# Nanobody substitutions against a VRR-NUC domain-containing protein

The target was a VRR-NUC domain-containing protein.

Target sequence: MKSREAQEQAVVISWCKMQENIYPALKNIYAIPNGGYRNKIEAKNLKLQGVKSGVPDLHLAYPNSFYHGLYIEMKWGKNKPTENQEDWIKRLSAVGYKCEVCWSSEEGIEVIKQYLGIK

Starting nanobody, numbered sequentially along the chain: QLQLQESGPGLVKPSETLSLTCTVSGGSINSIDYRWGWIRQPPGKGLEWIGHIDQTGFASYNPSLENRVTISVDTSKNQFSLKLSSVTAADTAVYYCARRELTSPDFDHRGQGTLVTVSS

Every statement about binding here came from a prediction, with structures and outcomes alike computed rather than measured.

## Trial 1

The nanobody received two substitutions, R to E at position 35 in CDR1 and S to G at position 60 in CDR2. R35 had formed a salt bridge with target E100 and a hydrogen bond to the target's C99 backbone, while lying near the like-charged target K98. S60 had hydrogen-bonded to target Q114.

The variant ranked far worse and was dropped. No reliable pose emerged, but repulsion between E35 and target E100 plausibly contributed.

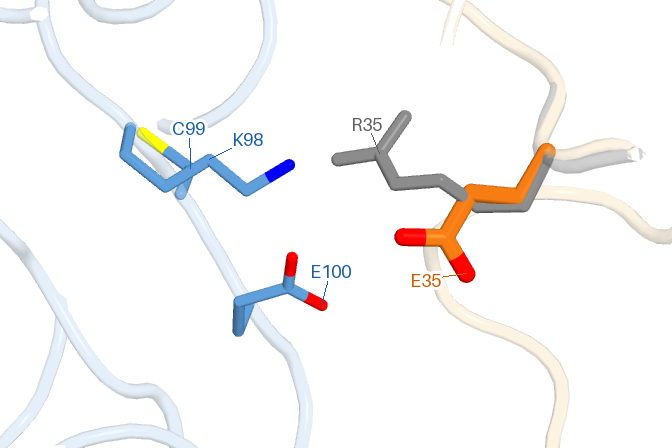
R to E at position 35, overlaid on the earlier pose, with the old side chain gray, the new one orange and target K98, C99 and E100 blue. Only one of the repeated predictions is pictured each time, with dashes for its possible hydrogen bonds; a bond that most other predictions lack is treated as absent in the text.

## Trial 2

This trial combined D to I at position 33 in CDR1 with T to I at position 56 in CDR2. D33 had only grazed target K90, and T56 had hydrogen-bonded to target Y67.

The modelled interaction got stronger, and this became the working design. I33 rested against target K90 and I56 against target F66 and Y67. Binder I32 also reached target A94, while binder D106 lost a salt bridge to target K78. Nonpolar contact with the aromatic rings or the lysine's hydrocarbon stem may have outweighed the lost polar bonds.

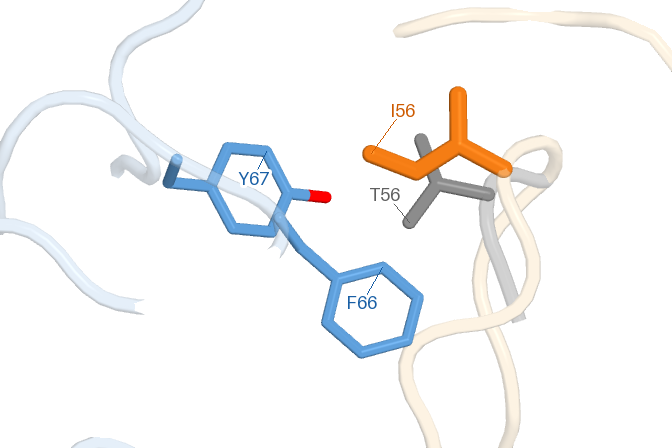
T to I at position 56, beside target F66 and Y67.

## Trial 3

The substitutions were D to T at position 54 in CDR2 and S to G at position 104 in CDR3. D54 had made a hydrogen bond to target Y67 and a salt bridge to target K98, whereas S104 had merely brushed target K80 and W103.

A large predicted loss ruled the pair out. The complex could not be modelled confidently, though removing the charge that complemented target K98 was a likely cause.

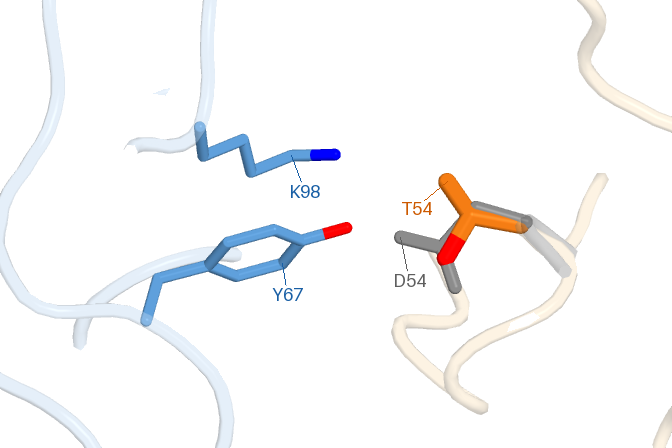
D to T at position 54, overlaid on the earlier pose with target Y67 and K98.

## Trial 4

F to V at position 58 in CDR2 came with P to T at position 105 in CDR3. F58 had nestled among target F66, Y67, K98 and Y115, and P105 had leaned on target W103.

Together they were predicted to diminish binding sharply, and neither was kept. There was no dependable structure, but valine may have been too short to fill the largely aromatic patch.

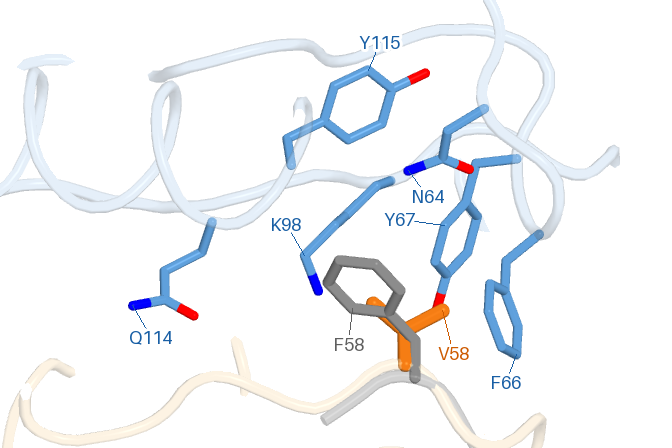
F to V at position 58, overlaid on the earlier pose near target F66, Y67, K98 and Y115.

## Trial 5

Next came Y to H at position 61 in CDR2 and S to A at position 104. The backbone of Y61 had hydrogen-bonded to target Q114, and S104 had skimmed target K80 and W103.

The pair was predicted to be neutral, so the working design stood. H61 kept the hydrogen bond, probably because it did not involve the side chain. A104 stayed at the fringe of target W103, and binder I32 lost contact with target S93.

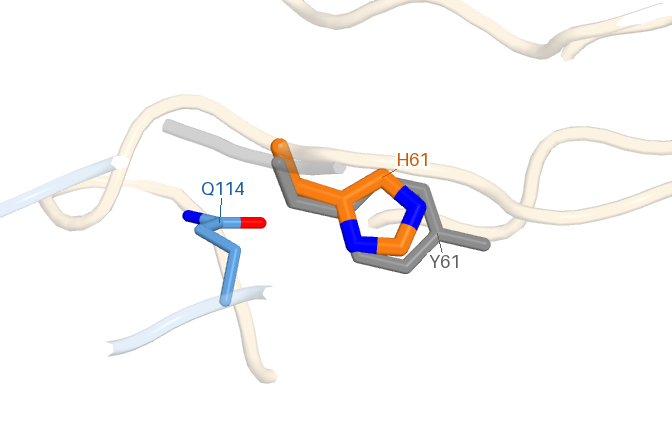
Y to H at position 61, beside target Q114.

## Trial 6

A single substitution, P to M at position 105, replaced the proline lying against target W103.

The variant ranked about the same and was not adopted. M105 met the same tryptophan, suggesting that one nonpolar contact had simply replaced another.

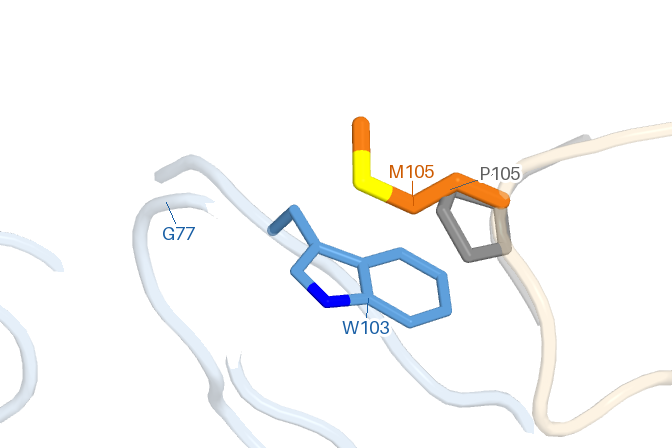
P to M at position 105, with target G77 and W103.

## Trial 7

This trial paired R to K at position 35 with F to E at position 58. R35 had bonded to target E100 and the C99 backbone, while F58 had contacted target F66, Y67, K98 and Y115.

The modelled interaction got much weaker, and both were discarded. With no trustworthy pose, the cause was uncertain. Burying a carboxylate among aromatic rings could have been costly, and lysine might not have reproduced arginine's hydrogen bonds.

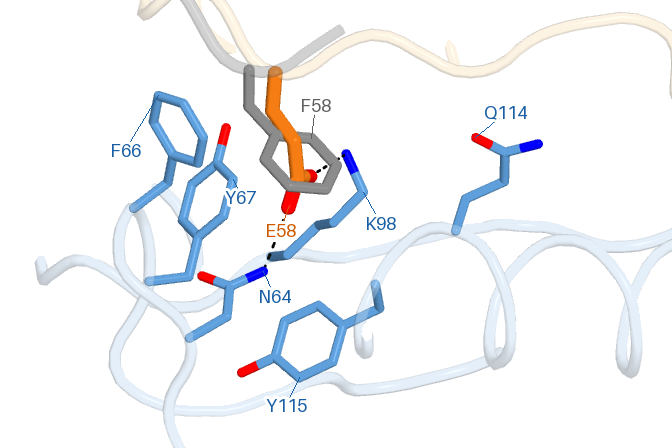
F to E at position 58, near target F66, Y67, K98 and Y115.

## Trial 8

The only substitution was P to R at position 105, where proline had contacted target W103.

It was predicted to boost binding and entered the working design. R105 still lay against target W103 and added a salt bridge to target E107, although binder D54 lost its bridge to target K98. Since methionine had made little difference here, the benefit probably came from arginine's charged, hydrogen-bonding tip rather than length alone.

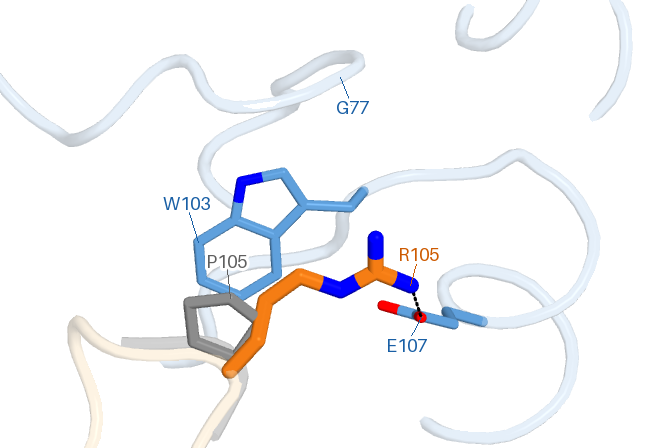
P to R at position 105, with target G77, W103 and E107.

## Trial 9

I to W at position 32 in CDR1 accompanied S to I at position 60. I32 had sat against S93 and A94 on a target helix, and S60 had hydrogen-bonded to target Q114.

The result was a predicted loss, leaving the working design unchanged. W32 contacted target K90 and S93, and I60 touched target Q114 without the hydrogen bond. Losing that bond or the fit against target A94 may have mattered, even though binder D54 regained its salt bridge.

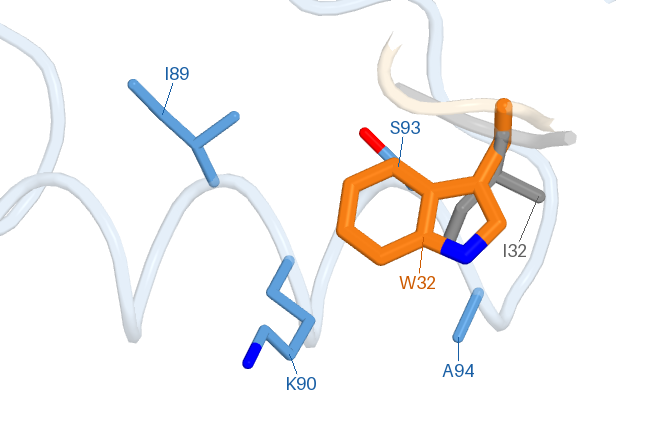
I to W at position 32, beside target I89, K90, S93 and A94.

## Trial 10

The substitutions were I to R at position 56 and F to M at position 58. Both old residues had contacted target F66 and Y67, and F58 had also touched target K98.

The variant ranked better and became the working design. R56 kept both aromatic contacts and hydrogen-bonded to the target's F66 backbone. M58 retained phenylalanine's partners and reached target Y115, while binder D54 settled against target Y67 and recovered its bridge to target K98. The flexible side chains may have fitted this patch more closely.

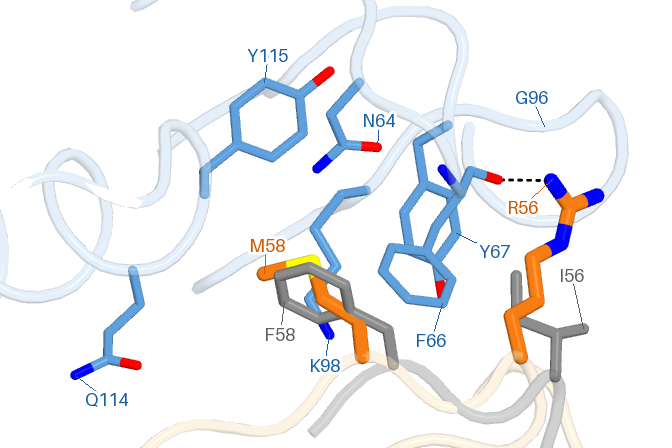
I to R at position 56 and F to M at position 58, with target F66, Y67, K98 and Y115.

## Trial 11

G to M at position 57 in CDR2 was tested with R to I at position 105. G57 had scarcely met target F66, while R105 had engaged target W103 and E107.

The combination was predicted to be deleterious and was set aside. M57 added little contact, and I105 kept target W103 but lost the salt bridge. That loss was the likelier cause, despite a new contact between binder T103 in CDR3 and target E86.

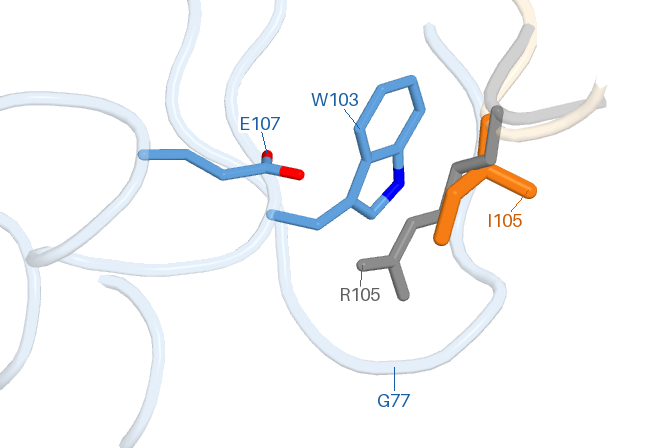
R to I at position 105, near target G77, W103 and E107.

## Trial 12

This trial made R to H at position 56 and S to Y at position 60. R56 had covered target F66 and Y67 and bonded to the F66 backbone. S60 had rested on target Q114.

The modelled interaction got weaker, so neither was retained. Y60 spread across target K98, V111 and Q114, but H56 lacked the backbone bond. Elsewhere, binder I33 and D54 lost packing while binder T103 gained some. The missing bond or the bulk of tyrosine could have been responsible.

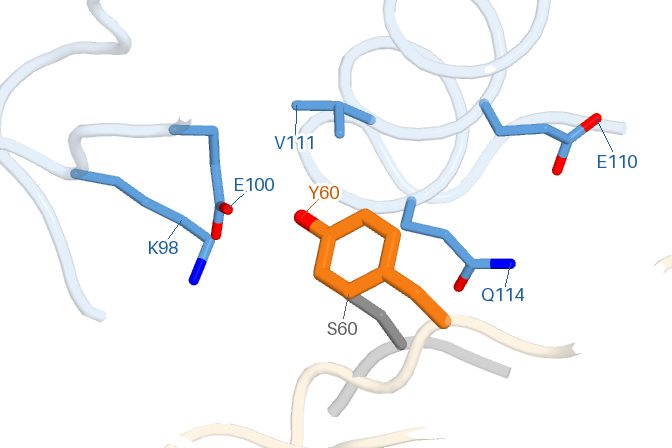
S to Y at position 60, with target K98, V111 and Q114.

## Trial 13

D to F at position 54 was combined with Y to S at position 61. D54 had hydrogen-bonded to target Y67 and paired with target K98, while Y61 had by now only grazed target E110 and Q114.

The predicted loss was large, and the variant was rejected. No confident structure resulted. As in trial 3, removing the aspartate was the main suspect, though neither trial isolated it.

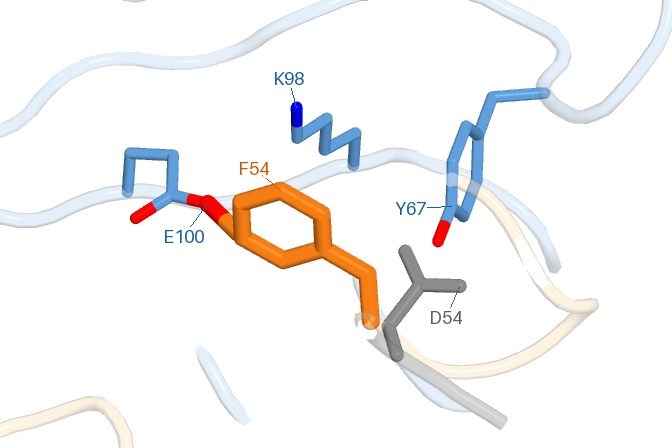
D to F at position 54, near target Y67, K98 and E100.

## Trial 14

M to F at position 58 restored the starting residue, replacing a methionine that had contacted target F66, Y67, K98 and Y115.

This ranked worse, so methionine stayed. F58 touched the same residues, binder S60 traded packing for a hydrogen bond with target Q114, and binder T103 gained target E86 and I89. These contacts did not explain the preference for methionine.

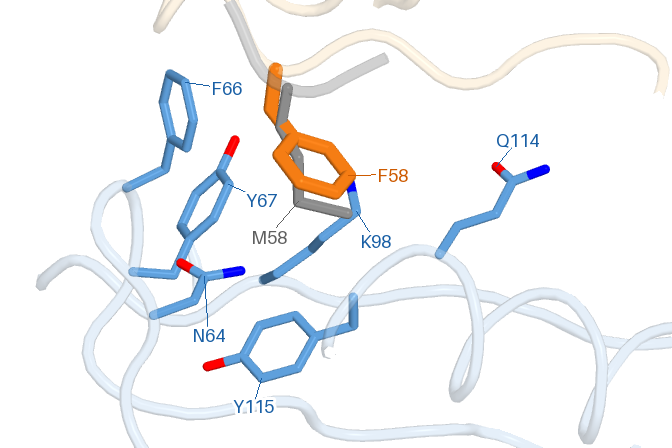
M to F at position 58, among target F66, Y67, K98 and Y115.

## Trial 15

Here R to Q at position 56 joined M to F at position 58. R56 had engaged target F66 and Y67, as had M58, which also reached target K98 and Y115.

The pair was predicted to diminish binding and was not kept. Q56 retained only target Y67, against which binder D54 no longer packed. F58 kept methionine's partners but had already ranked worse alone, so glutamine's share was unclear.

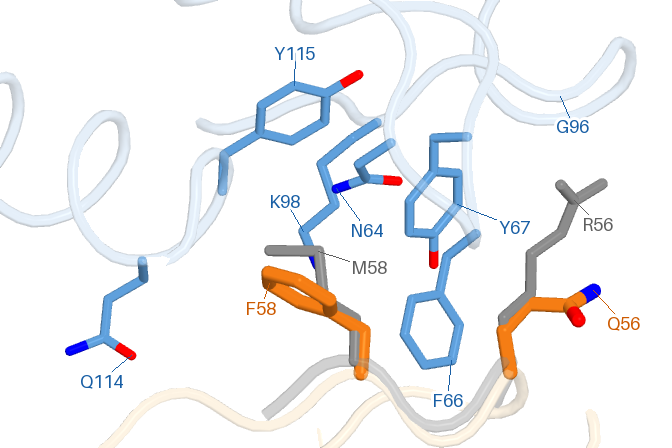
R to Q at position 56 and M to F at position 58, with target F66, Y67, K98 and Y115.

## Trial 16

The substitutions were R to H at position 35 and G to I at position 57. R35 had bonded to target E100 and the C99 backbone, and G57 had lightly touched target F66.

The variant ranked far worse and was dropped. H35 hardly reached target K98 and E100, and I57 remained marginal to target F66. Binder Q55 gained a hydrogen bond to target Y67, while binder I32 and T103 exchanged or lost contacts. Losing arginine's bonds may have hurt, or replacing glycine may have strained CDR2.

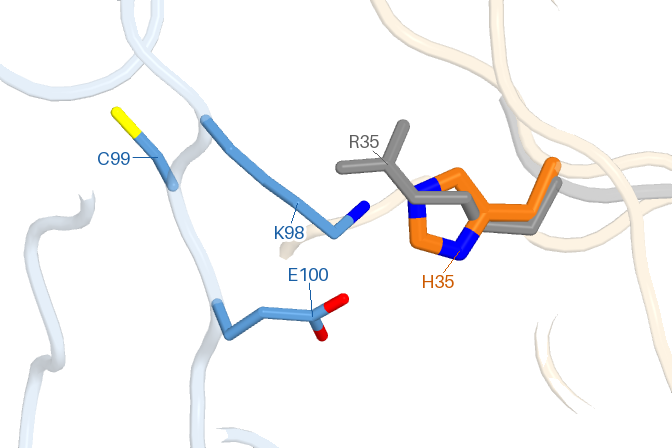
R to H at position 35, beside target K98, C99 and E100.

## Trial 17

R to H at position 35 was now paired with S to L at position 60. R35 had bonded to target C99 and E100 close to the positive target K98, and S60 had contacted target Q114.

A predicted gain made this the working design. H35 hydrogen-bonded to target K98, and L60 lay against target V111 and Q114. Binder T103 moved from target P81 to E86 and I89, and binder R105 bonded to the target's G77 backbone. Reduced charge repulsion or added nonpolar contact could have helped. Histidine was evidently tolerated here, suggesting that its partner substitution mattered in trial 16.

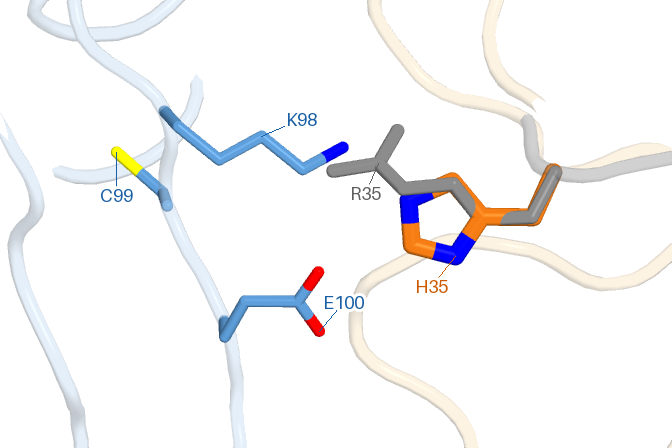
R to H at position 35, with target K98, C99 and E100.

## Trial 18

L to V at position 60 came with R to G at position 105. L60 had contacted target V111 and Q114, and R105 had engaged target W103 and the G77 backbone.

The modelled interaction got far weaker, and the working design stood. V60 no longer reached target V111, while G105 lost the hydrogen bond and nearly all contact with target W103. Binder I32, L102 and T103 also lost packing. Shortening both side chains probably loosened the interface broadly.

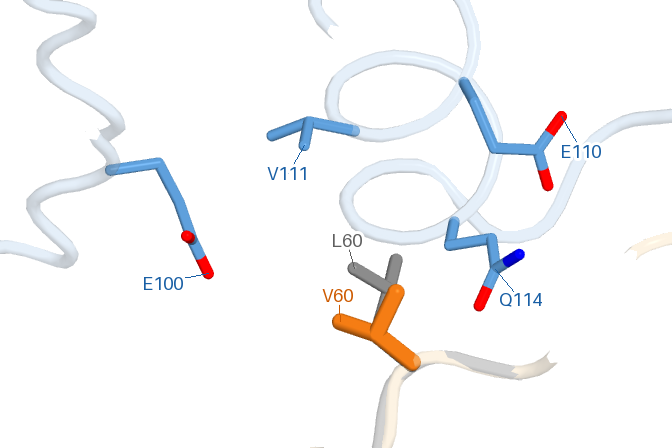
L to V at position 60, near target V111 and Q114.

## Trial 19

This trial combined L to Y at position 102 in CDR3 with R to G at position 105. L102 had rested on target I89, and R105 had contacted target G77 and W103.

The pair was predicted to be deleterious and was not adopted. Y102 kept target I89 and hydrogen-bonded to target S93, but G105 only brushed target W103. Binder H35 lost its bond to target K98, and binder T103 left target I89. Removing arginine likely outweighed anything tyrosine added.

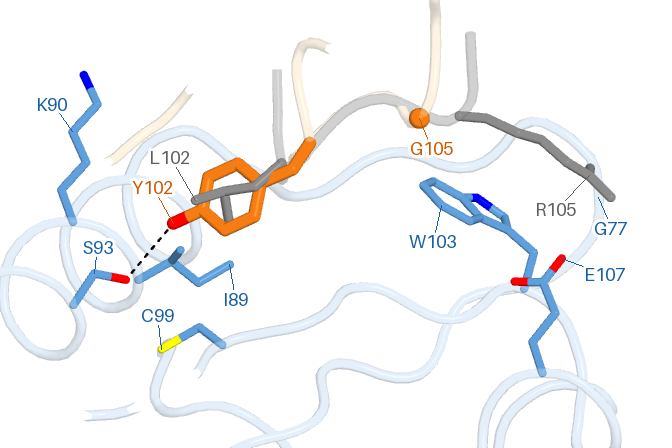
L to Y at position 102 and R to G at position 105, with target G77, I89, S93 and W103.

## What the predictions favored

The best design came from trial 17 and ranked far better than the start. It carried the new residues I33, H35, R56, M58, L60 and R105.

Final sequence: QLQLQESGPGLVKPSETLSLTCTVSGGSINSIIYHWGWIRQPPGKGLEWIGHIDQRGMALYNPSLENRVTISVDTSKNQFSLKLSSVTAADTAVYYCARRELTSRDFDHRGQGTLVTVSS

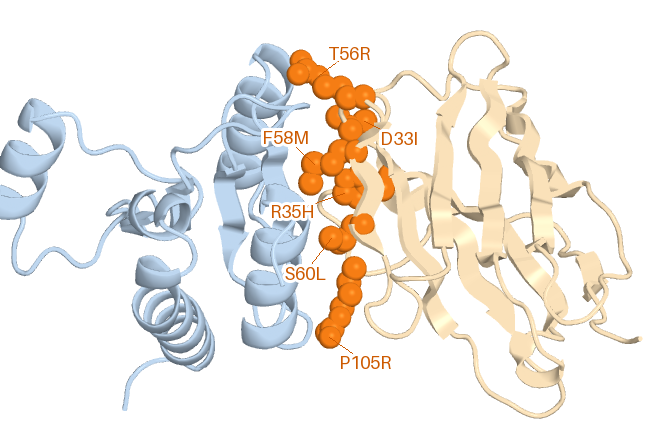
The whole final complex, with the target pale blue, the binder pale orange and side chains differing from the start as orange spheres.

The predictions favored a CDR2 fitted around target F66, Y67, K98 and Y115. That meant a negative aspartate at binder position 54, a long hydrogen-bond donor at 56, and methionine over phenylalanine at 58. Leucine at 60, against target V111 and Q114, was favored together with histidine at 35, although the two were never credited separately.

In CDR3, arginine at 105 had the clearest support, combining contact on target W103 with a polar link to target E107 or G77. Binder I32, I33, L102 and T103 supplied mostly nonpolar packing along the target helix from E86 to A94.

The predictions disfavored variants that replaced D54 or G57, put glutamate at 35 or 58, shortened 58 or 60 to valine, or removed R105. Each of these substitutions was tested alongside another, so the individual cautions remained inferences.